Designing an antibody Fv against an ACT domain-containing protein

The target is an ACT domain-containing protein from Oscillospiraceae, possibly one domain of it, and its residues carry no prefix: MEKHNCFIKQLSVIIENKKGAFADWALLLSENQIDLIAAAIAETGERGTLRAIVSEPQRAYELLSEKKYAVSLTDVLAVPLLDRPGALAELLDLLRDHNISVEYLYSFLRKLEGDGVVVLRVNLPGEAVKVLTTHGLTLLREEQLKKQ

The starting Fv has heavy (H:) and light (L:) chains, each numbered sequentially: VH: DVQLQESGPSLVKPSQTLSLTCSVTGDLRFIRAWSWIRKFPGNRLEYMGYVDAIGDTYYNPSLKSRISITRDTSKNQYYLDLNSVTTEDTATYYCANYVPEYWGQGTLVTVSA VL: DIVLTQSPATLSVTPGNSVSLSCRASQSVGEYLHWYQQKSHESPRLLIKAASERVSGIPSRFSGSGSGTDFTLSINSVETEDFGMYFCQQDQDDVATFGGGTKLEIK

Folding the sequences together gives this model.
């Protein structure tokens, strides 16, 4: 089983900045038994990009497409980090030292352990996997994200 | 830097369980995966398995029914249990980080009656 | 399991000469191939990670190359402290495997 196939499928959804739009989206997934693991919103006025990690990304993509959302799937990396000062800075410094640009990031806490996980979008995802794993970091696979 | 120390018995009888502890000290900058590797007489290395940063375990299929790797993150300790040992399990046992860069000193375990 | 075949099994060399050690994988491991040195009574020491990245503190006479199935560790101008065992290791899969090793010895 390949260890380094660590690309997580992220939903990227255009949401209008209107009353209840985020709630409608979240309820649609919940009603279809799709768990929301992490989410972040990038807004630029009347619309925003909702980025989400969900339990069943392909099924969510198909559901949201059927409901006429502007949705795509994006490959991202998920890195567990220690909950201590400087952990994120050290991660970013490692990527910079290997000329890997971070396009965006967001984080979430794992349910029971409380460990932080950083979700990264990078310009060189294959190189990032190699750099991170050979410098001692774990990259989560999708099946691991479903655990808690 | 990170230091690793294996501890446990140097002699185990056949059919018993071999239990080893890896104690880790030093600056743990990232959440790491930890491995057990053994070296047989004759310089053959075998990767036994690892526990990753979130506690999932991955075992060599040749050992899968006999091996258990566990951890106590509050003590920075990582454990190997190998059940039902035979004389063929005589080896030097190492703990190491993921993609082993830091290795313990190794501990020779002899399995004999 | 991915089998790593190292050749030669033993390599005799006069200090000052250069050598190349081969590691061949039974299927592609991409760049996930690592090289270790182990001297008598010591723990293994990582020399090269990810096929070609020399670990900090490893002398520049050591270099690695290759990808996929064929990999080479090169030692330019072998020094007396370089004699010992050399192992390749892959971690393309969850459970890593090691090659059988090459013994580098004085001629």
């Amino acid at each position: 089983m390949e260890k380094h196939n660590c690309f997580i499928k992220q939903l990227s959804v255009i949401i209008e900045n209107k009353k209840g739009a985020f709630a409608d989206w979240a309820l649609l997934l919940s009603e279809n038994q799709i768990d929301l693991i992490a989410a972040a919103i990038a807004e630029t006025g009347e619309r925003g990009t909702l980025r989400a990690i969900v339990s069943e990304p392909q099924r969510a993509y198909e559901l949201l497409s059927e409901k006429k959302y502007a949705v795509s799937l994006t490959d991202v990396l998920a890195v567990p980090l220690l909950d201590r000062p400087g952990a994120l800075a050290e991660l970013l410094d490692l990527l910079r030292d290997h000329n890997i640009s971070v396009e965006y990031l967001y984080s979430f806490l794992r349910k029971l352990e409380g460990d932080g996980v950083v979700v990264l979008r990078v310009n060189l995802p294959g190189e990032a996997v190699k750099v991170l794993t050979t410098h001692g970091l774990t990259l989560l696979r999708e099946e691991q994200l479903k655990k808690q | 830097d990170v230091q690793l120390q294996e501890s446990g018995p140097s002699l185990v009888k056949p059919s018993q369980t071999l239990s080893l502890t890896c104690s880790v000290t030093g600056d743990l900058r990232f959440i790491r995966a930890w491995s057990w590797i053994r070296k047989f007489p004759g310089n053959r290395l075998e990767y036994m398995g690892y526990v990753d940063a979130i506690g999932d375990t991955y075992y060599n299929p040749s050992l899968k029914s006999r091996i258990s790797i566990t951890r106590d993150t509050s003590k920075n300790q990582y454990y190997l249990d190998l059940n039902s040992v035979t004389t063929e399990d005589t080896a030097t046992y190492y703990c190491a980080n993921y993609v082993p860069e830091y290795w313990g000193q190794g501990t020779l375990v002899t399995v004999s009656a | 399991d991915i089998v790593l075949t190292q050749s030669p099994a033993t390599l005799s060399v006069t200090p000052g000469n250069s050598v190349s050690l081969s590691c061949r994988a039974s299927q592609s491991v991409g760049e996930y191939l690592h090289w270790y040195q182990q001297k008598s009574h010591e723990s293994p020491r990582l020399l090269i990670k990810a096929a070609s990245e020399r670990v900090s503190g490893i002398p520049s006479r050591f270099s690695g190359s290759g990808s996929g199935t064929d990999f080479t560790l090169s030692i330019n101008s072998v020094e007396t402290e370089d004699f010992g065992m050399y192992f390749c290791q892959q971690d393309q899969d969850d459970v890593a495997t090691f090659g059988g090793g090459t013994k580098l010895e004085i001629k």

All structures and effects here are computed by comparing predicted complexes, and none is measured.

1. The first variant combines H:D52→N in CDR-H2 with L:D91→E in CDR-L3. H:D52 lies against T138 and hydrogen-bonds to Q144, while L:D91 forms a salt bridge with K3 and a backbone hydrogen bond to H4. The result is a far poorer predicted binder, so the starting design remains the parent sequence. The asparagine keeps T138 but loses Q144. The glutamate still pairs with K3, but its extra length may displace the loop, since L:Q92 loses its backbone bond to K3.

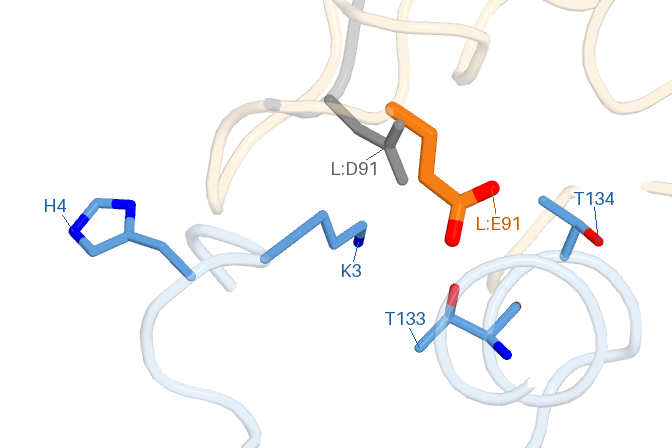
L:D91→E beside K3, H4, T133 and T134, with the old side chain gray, the new one orange and target residues blue. In every panel, a dashed line is a polar contact in that particular model; the text follows the consensus of the predictions, so the two can differ.

2. H:I54→L alters a CDR-H2 residue nestled among P80, R110, L140 and Q144, and L:D93→H alters a CDR-L3 residue resting on M1. This too is a far poorer predicted binder. Leucine misses P80, histidine only grazes E2, and neighboring L:D94 loses its bonds to M1 and R141. Either the changed branching at H:54 or the loosened hold on the target's N-terminus could be responsible.

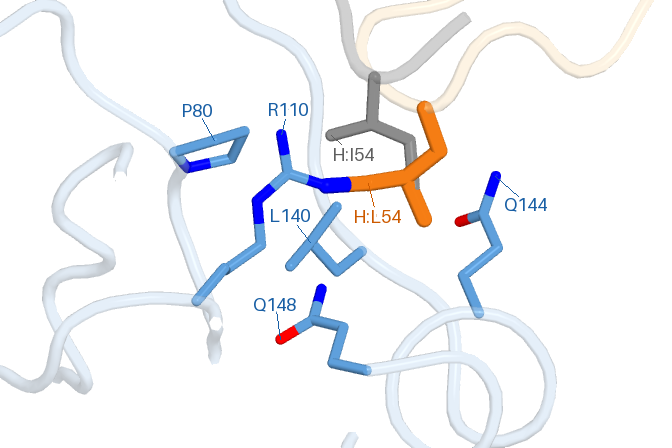
H:I54→L among P80, R110, L140 and Q144.

3. L:Y32→F removes the hydroxyl from a CDR-L1 ring touching H4 and K130, while L:D93→N neutralizes the residue next to M1. As a predicted binder, the variant is about equal to the parent sequence, which stays. The phenylalanine lies on V129 and K130, and the asparagine brushes E2 and H4. Neither the hydroxyl nor the charge seems essential here.

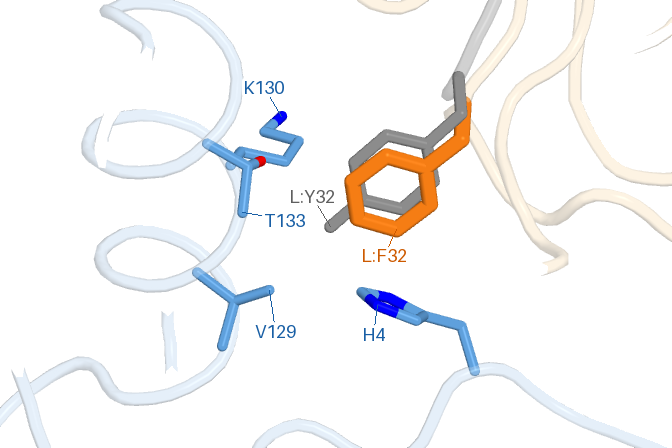
L:Y32→F near H4, V129, K130 and T133.

4. H:Y98→P replaces a CDR-H3 tyrosine that leans on K3 and hydrogen-bonds to it. With it come L:A50→G and L:E53→K in CDR-L2, and L:D93→P. The alanine touches K130, the glutamate skims H98 and H135, and the aspartate meets M1. Together they make a far poorer predicted binder. No reliable pose emerges, so the new contacts are unknown, though the prolines may distort both CDR3 loops.

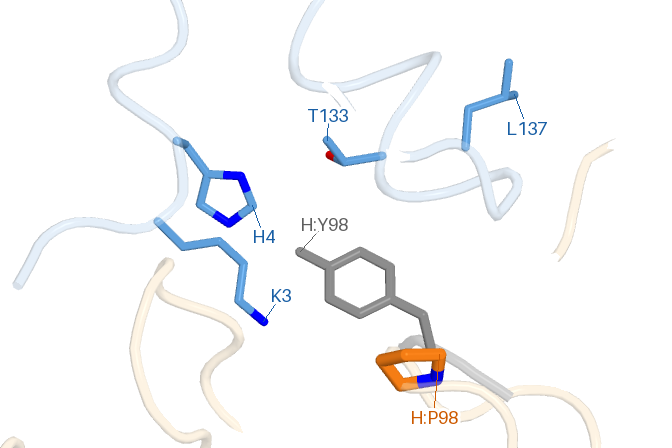
H:Y98→P near K3, H4, T133 and L137, with the variant laid onto the earlier pose.

5. H:Y98→F takes away the hydroxyl by K3, and L:E31→D shortens a CDR-L1 residue that lies along K130 and pairs with its charge. The variant is neither a better nor a poorer predicted binder to any clear degree, and is set aside. The ring still meets K3, without the hydrogen bond, and aspartate keeps the salt bridge. Retaining the ring and the charge apparently suffices in this setting.

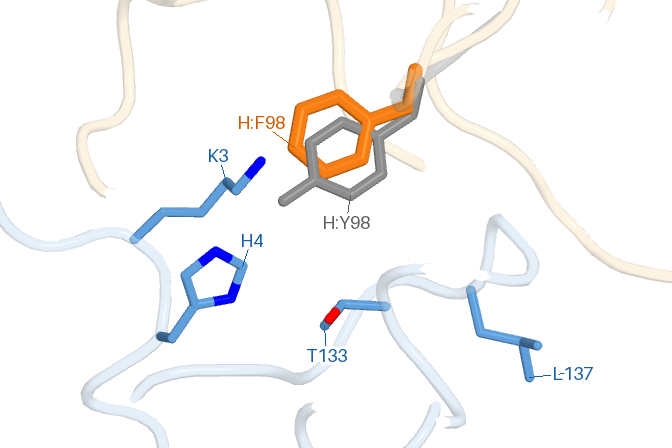
H:Y98→F beside K3, H4, T133 and L137.

6. This variant carries H:A33→Q in CDR-H1, H:I54→V, L:Y32→F and, in CDR-L3, L:Q92→Y. In the parent sequence, the alanine hardly reaches T138, the isoleucine sits among P80, R110, L140 and Q144, the tyrosine touches H4 and K130, and the glutamine pairs with the K3 backbone. It is a better predicted binder and becomes the parent sequence. H:Q33 hydrogen-bonds to T138 and to the backbone of G136 and L137, as suits an amide facing an exposed loop. Valine retains P80, R110 and L140, and both new light-chain rings lie against K3. The added bonds and packing plausibly help, but no swap can be credited alone.

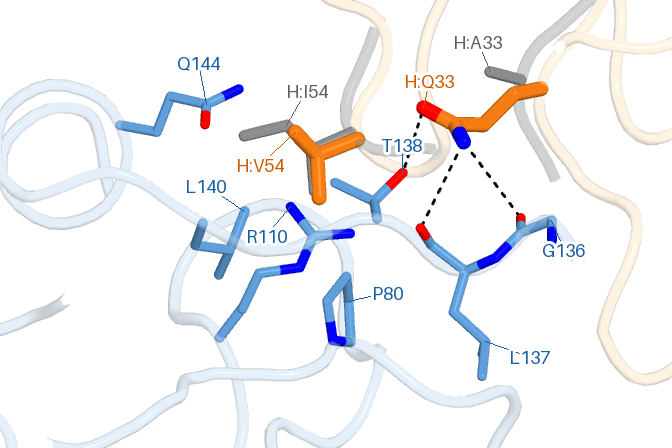
H:I54→V and H:A33→Q facing P80, R110, G136, L137, T138 and L140.

7. H:R29→L and H:R32→T remove CDR-H1 arginines that now form salt bridges with E90 and D115, respectively. They accompany L:E53→V, at the fringe near H98 and H135, and L:D91→E, opposite K3. A poorer predicted binder results. Leucine still touches E90, threonine bonds to the G136 backbone, valine makes no lasting contact, and L:E91 bonds to H4 through its backbone. The salt bridges to E90, D115 and K3 are gone, which probably outweighs these gains.

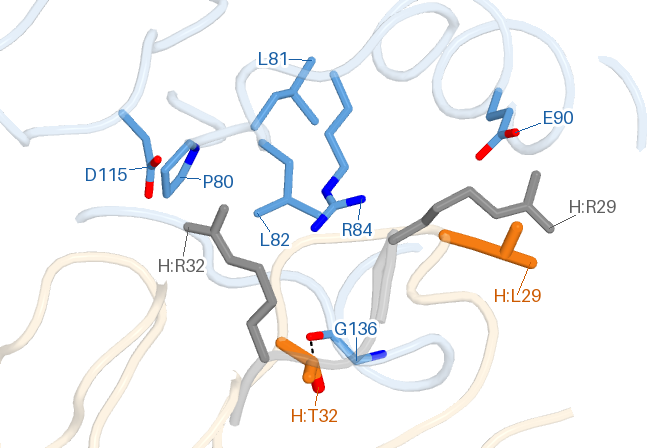
H:R32→T and H:R29→L near L82, R84, E90, D115 and G136.

8. H:F30→Y adds a hydroxyl to a CDR-H1 ring set against E90, L91, L94 and L137. The other swaps are H:D56→E in CDR-H2, where aspartate binds Q144 and K147; H:Y98→F, where tyrosine bonds to M1 and K3; and L:F32→Y, beside K3 and K130. The combination is a far poorer predicted binder. H:Y30 loses L91 and L94, suggesting that this leucine-rich patch disfavors a polar tip. H:E56 also gives up Q144 and H:F98 its hydrogen bonds, so the cost may be shared.

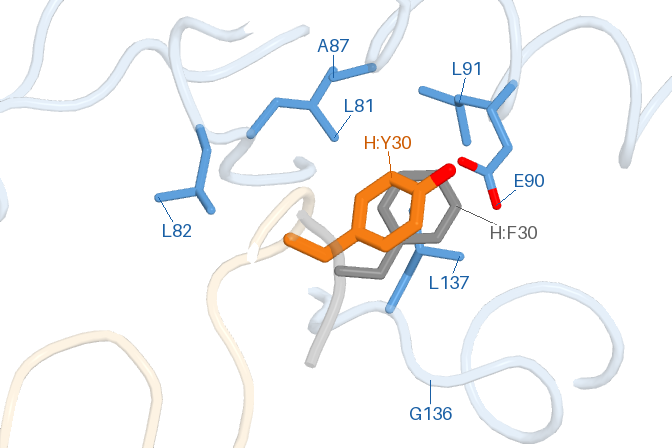
H:F30→Y near E90, L91 and L137, with the old binder laid onto the new pose.

9. H:R29→Y and H:R32→F put rings in place of the arginines paired with E90 and D115. H:D52→Q changes the contact with T138 and Q144, and H:V99→L changes a CDR-H3 residue on T134. Against the parent sequence, this is a far poorer predicted binder. The tyrosine spreads from R84 to E90 and the phenylalanine covers P80 to L82, but this packing apparently cannot offset the lost charge pairs. H:Q52 also keeps Q144 while losing T138, and H:L99 scarcely meets T134.

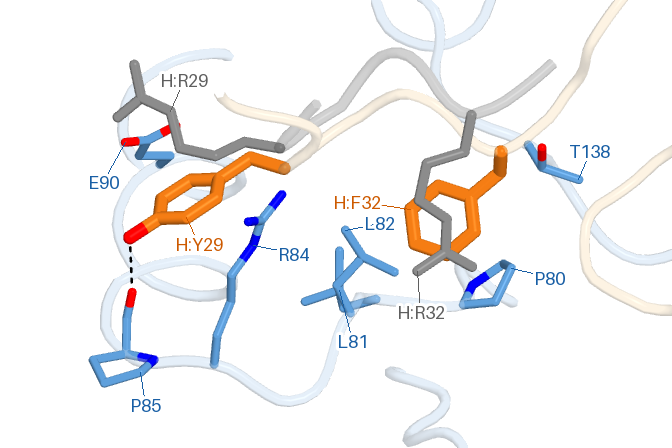
H:R29→Y and H:R32→F near P80, L81, L82, R84, P85 and E90.

10. L:D93→N and L:V95→H both fall in CDR-L3. The aspartate pairs with the M1 backbone but sits close to the like charge of E2, and the valine has no stable target contact. The pair yields a better predicted binder, which takes over as the parent sequence. Asparagine touches M1 to K3 only lightly and histidine stays off the target, while L:Y92 gains E2 and H4, and H:Y58 gains R141. Relief of repulsion from E2 is a plausible reason. However, L:D93→N brought no gain in variant 3, so the new surroundings or the histidine may matter.

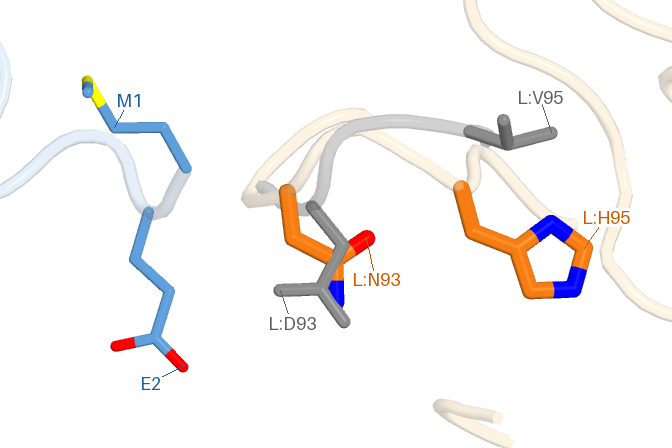
L:D93→N and L:V95→H with M1 and E2.

11. H:A53→G and H:D56→T change CDR-H2 residues that hydrogen-bond to T138 and Q144, respectively. L:F32→Y restores the hydroxyl by K3 and K130, and L:N93→L replaces a light contact with the N-terminus. This is a poorer predicted binder. Both heavy-chain bonds survive, the tyrosine trades K3 for H4, and leucine meets E2. The cost may be indirect, as H:R32 loses D115 and H:Y58 loses its bond to Q144.

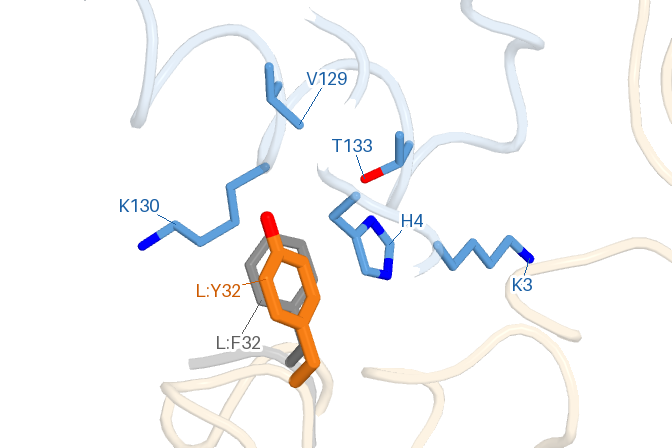
L:F32→Y near K3, H4, V129 and K130.

12. H:D52→F, H:A53→L and H:D56→E enlarge the CDR-H2 residues that hold T138 and Q144, and H:Y98→M replaces the tyrosine bonded to K3. The variant proves a far poorer predicted binder. Its placement on the target is too uncertain to read contacts from. Crowding around T138 is one possible explanation.

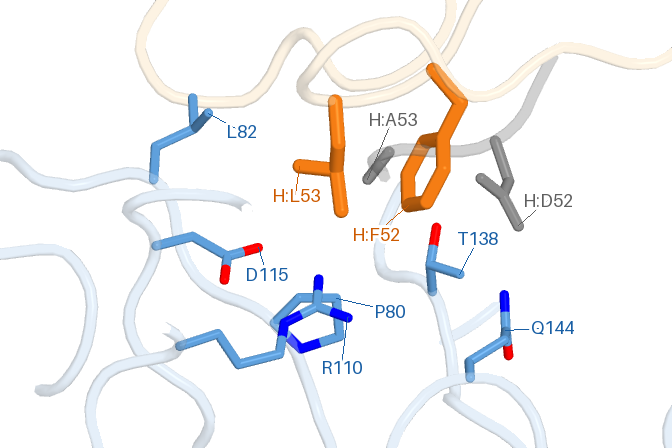
H:D52→F and H:A53→L near P80, R110, T138 and Q144.

13. H:V99→W enlarges a residue that just reaches T133 and T134. L:E31→K reverses a charge that pairs with K130 but also lies near E127. What emerges is a far poorer predicted binder. Tryptophan settles on T134, while the lysine loses steady contact, probably repelled by K130. The bulky ring may also shift the heavy chain, since H:F30 loses L91 and H:Q33 its bond to L137.

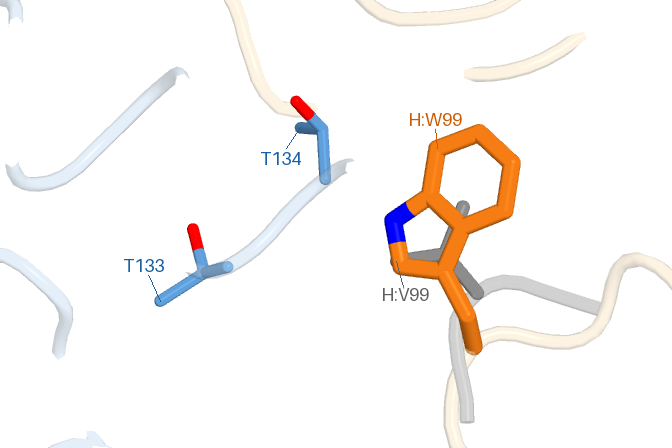
H:V99→W beside T133 and T134.

14. CDR-H1 receives H:D27→I, where there is no steady contact, plus H:R29→P and H:R32→Y at the partners of E90 and D115. L:Y92→H replaces the ring that engages E2, K3 and H4. The set makes a poorer predicted binder. H:Y32 rests on G136, and the other new residues make only glancing contacts. Losing both salt bridges and the hold on the N-terminus likely explains the decline.

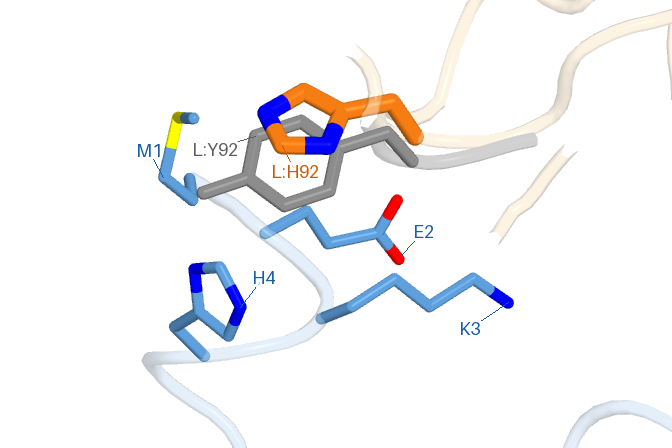
L:Y92→H alongside M1, E2, K3 and H4.

15. H:R32→E reverses the charge facing D115. In CDR-L3, L:Y92→Q replaces the ring on E2 and K3, L:N93→D restores an acid near E2, and L:D94→L replaces the residue bonded to M1 and R141. The variant is a poorer predicted binder than the parent sequence. H:E32 retains only L82, L:Q92 only the K3 backbone bond, and L:D93 bonds to M1. Leucine covers M1, K3 and R141, but probably cannot compensate for the lost salt bridges to D115 and R141.

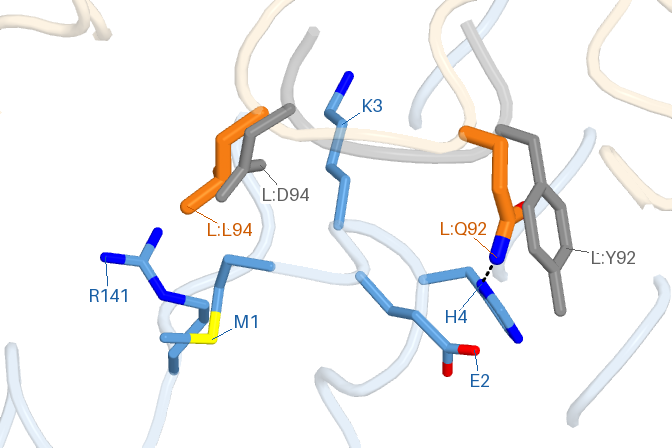
L:Y92→Q and L:D94→L near M1, E2, K3, H4 and R141.

16. H:I31→P changes a CDR-H1 residue that skims H135 and G136, and L:A96→P changes a CDR-L3 residue with no lasting target contact. The prolines give a poorer predicted binder. H:P31 meets L81 and L82, and L:P96 remains off the target. The flanking H:R29 and H:R32 lose their salt bridges, suggesting that proline reshapes CDR-H1 and misdirects both arginines.

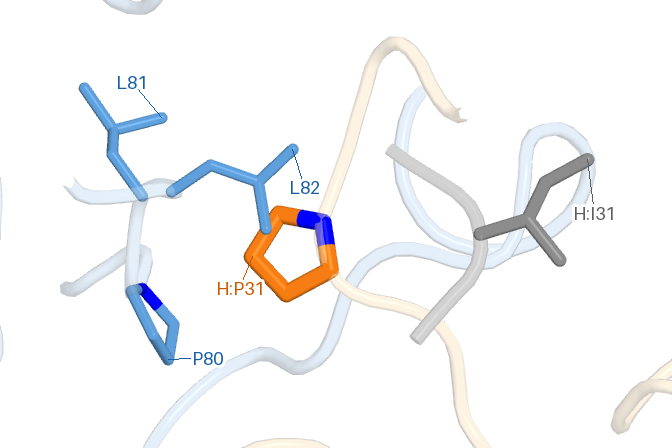
H:I31→P near P80, L81 and L82, with the old binder laid onto the new pose.

Variant 10 is the best design overall, a better predicted binder than the start, with a confidently modelled interface. It carries H:A33→Q, H:I54→V, L:Y32→F, L:Q92→Y, L:D93→N and L:V95→H.

Its sequence is: VH: DVQLQESGPSLVKPSQTLSLTCSVTGDLRFIRQWSWIRKFPGNRLEYMGYVDAVGDTYYNPSLKSRISITRDTSKNQYYLDLNSVTTEDTATYYCANYVPEYWGQGTLVTVSA VL: DIVLTQSPATLSVTPGNSVSLSCRASQSVGEFLHWYQQKSHESPRLLIKAASERVSGIPSRFSGSGSGTDFTLSINSVETEDFGMYFCQQDYNDHATFGGGTKLEIK

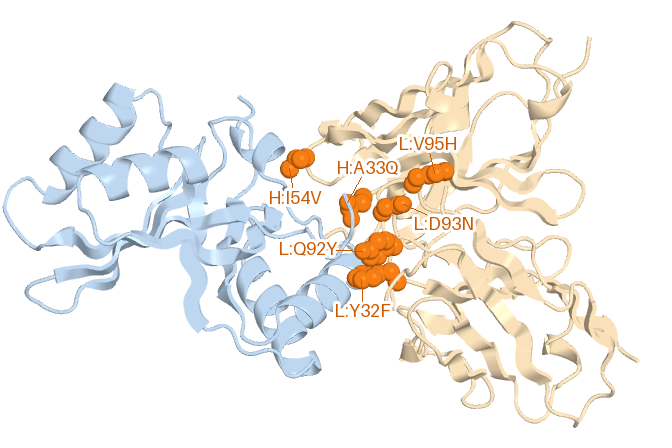
The final complex, with the target pale blue, the binder pale orange and side chains that differ from the start shown as orange spheres.

For this target, the predictions favor matched charges: arginines at H:29 and H:32 for E90 and D115, an acid at L:31 for K130, and aspartates at L:91 and L:94 for K3 and R141. They favor phenylalanine at H:30 against L91, L94 and L137, and a compact branched residue at H:54 against P80, R110 and L140. T138 and Q144 suit hydrogen-bonding partners, namely H:Q33, H:D52, H:D56 and H:Y58. The N-terminus suits rings at L:32, L:92 and H:98, with neutral asparagine at L:93.

The predictions argue against trading salt bridges for packing, adding bulk at H:52, H:53 or H:99, placing a positive charge opposite K130, and putting prolines in the contact loops. Because every variant combines swaps, these preferences are inferences from the overall pattern.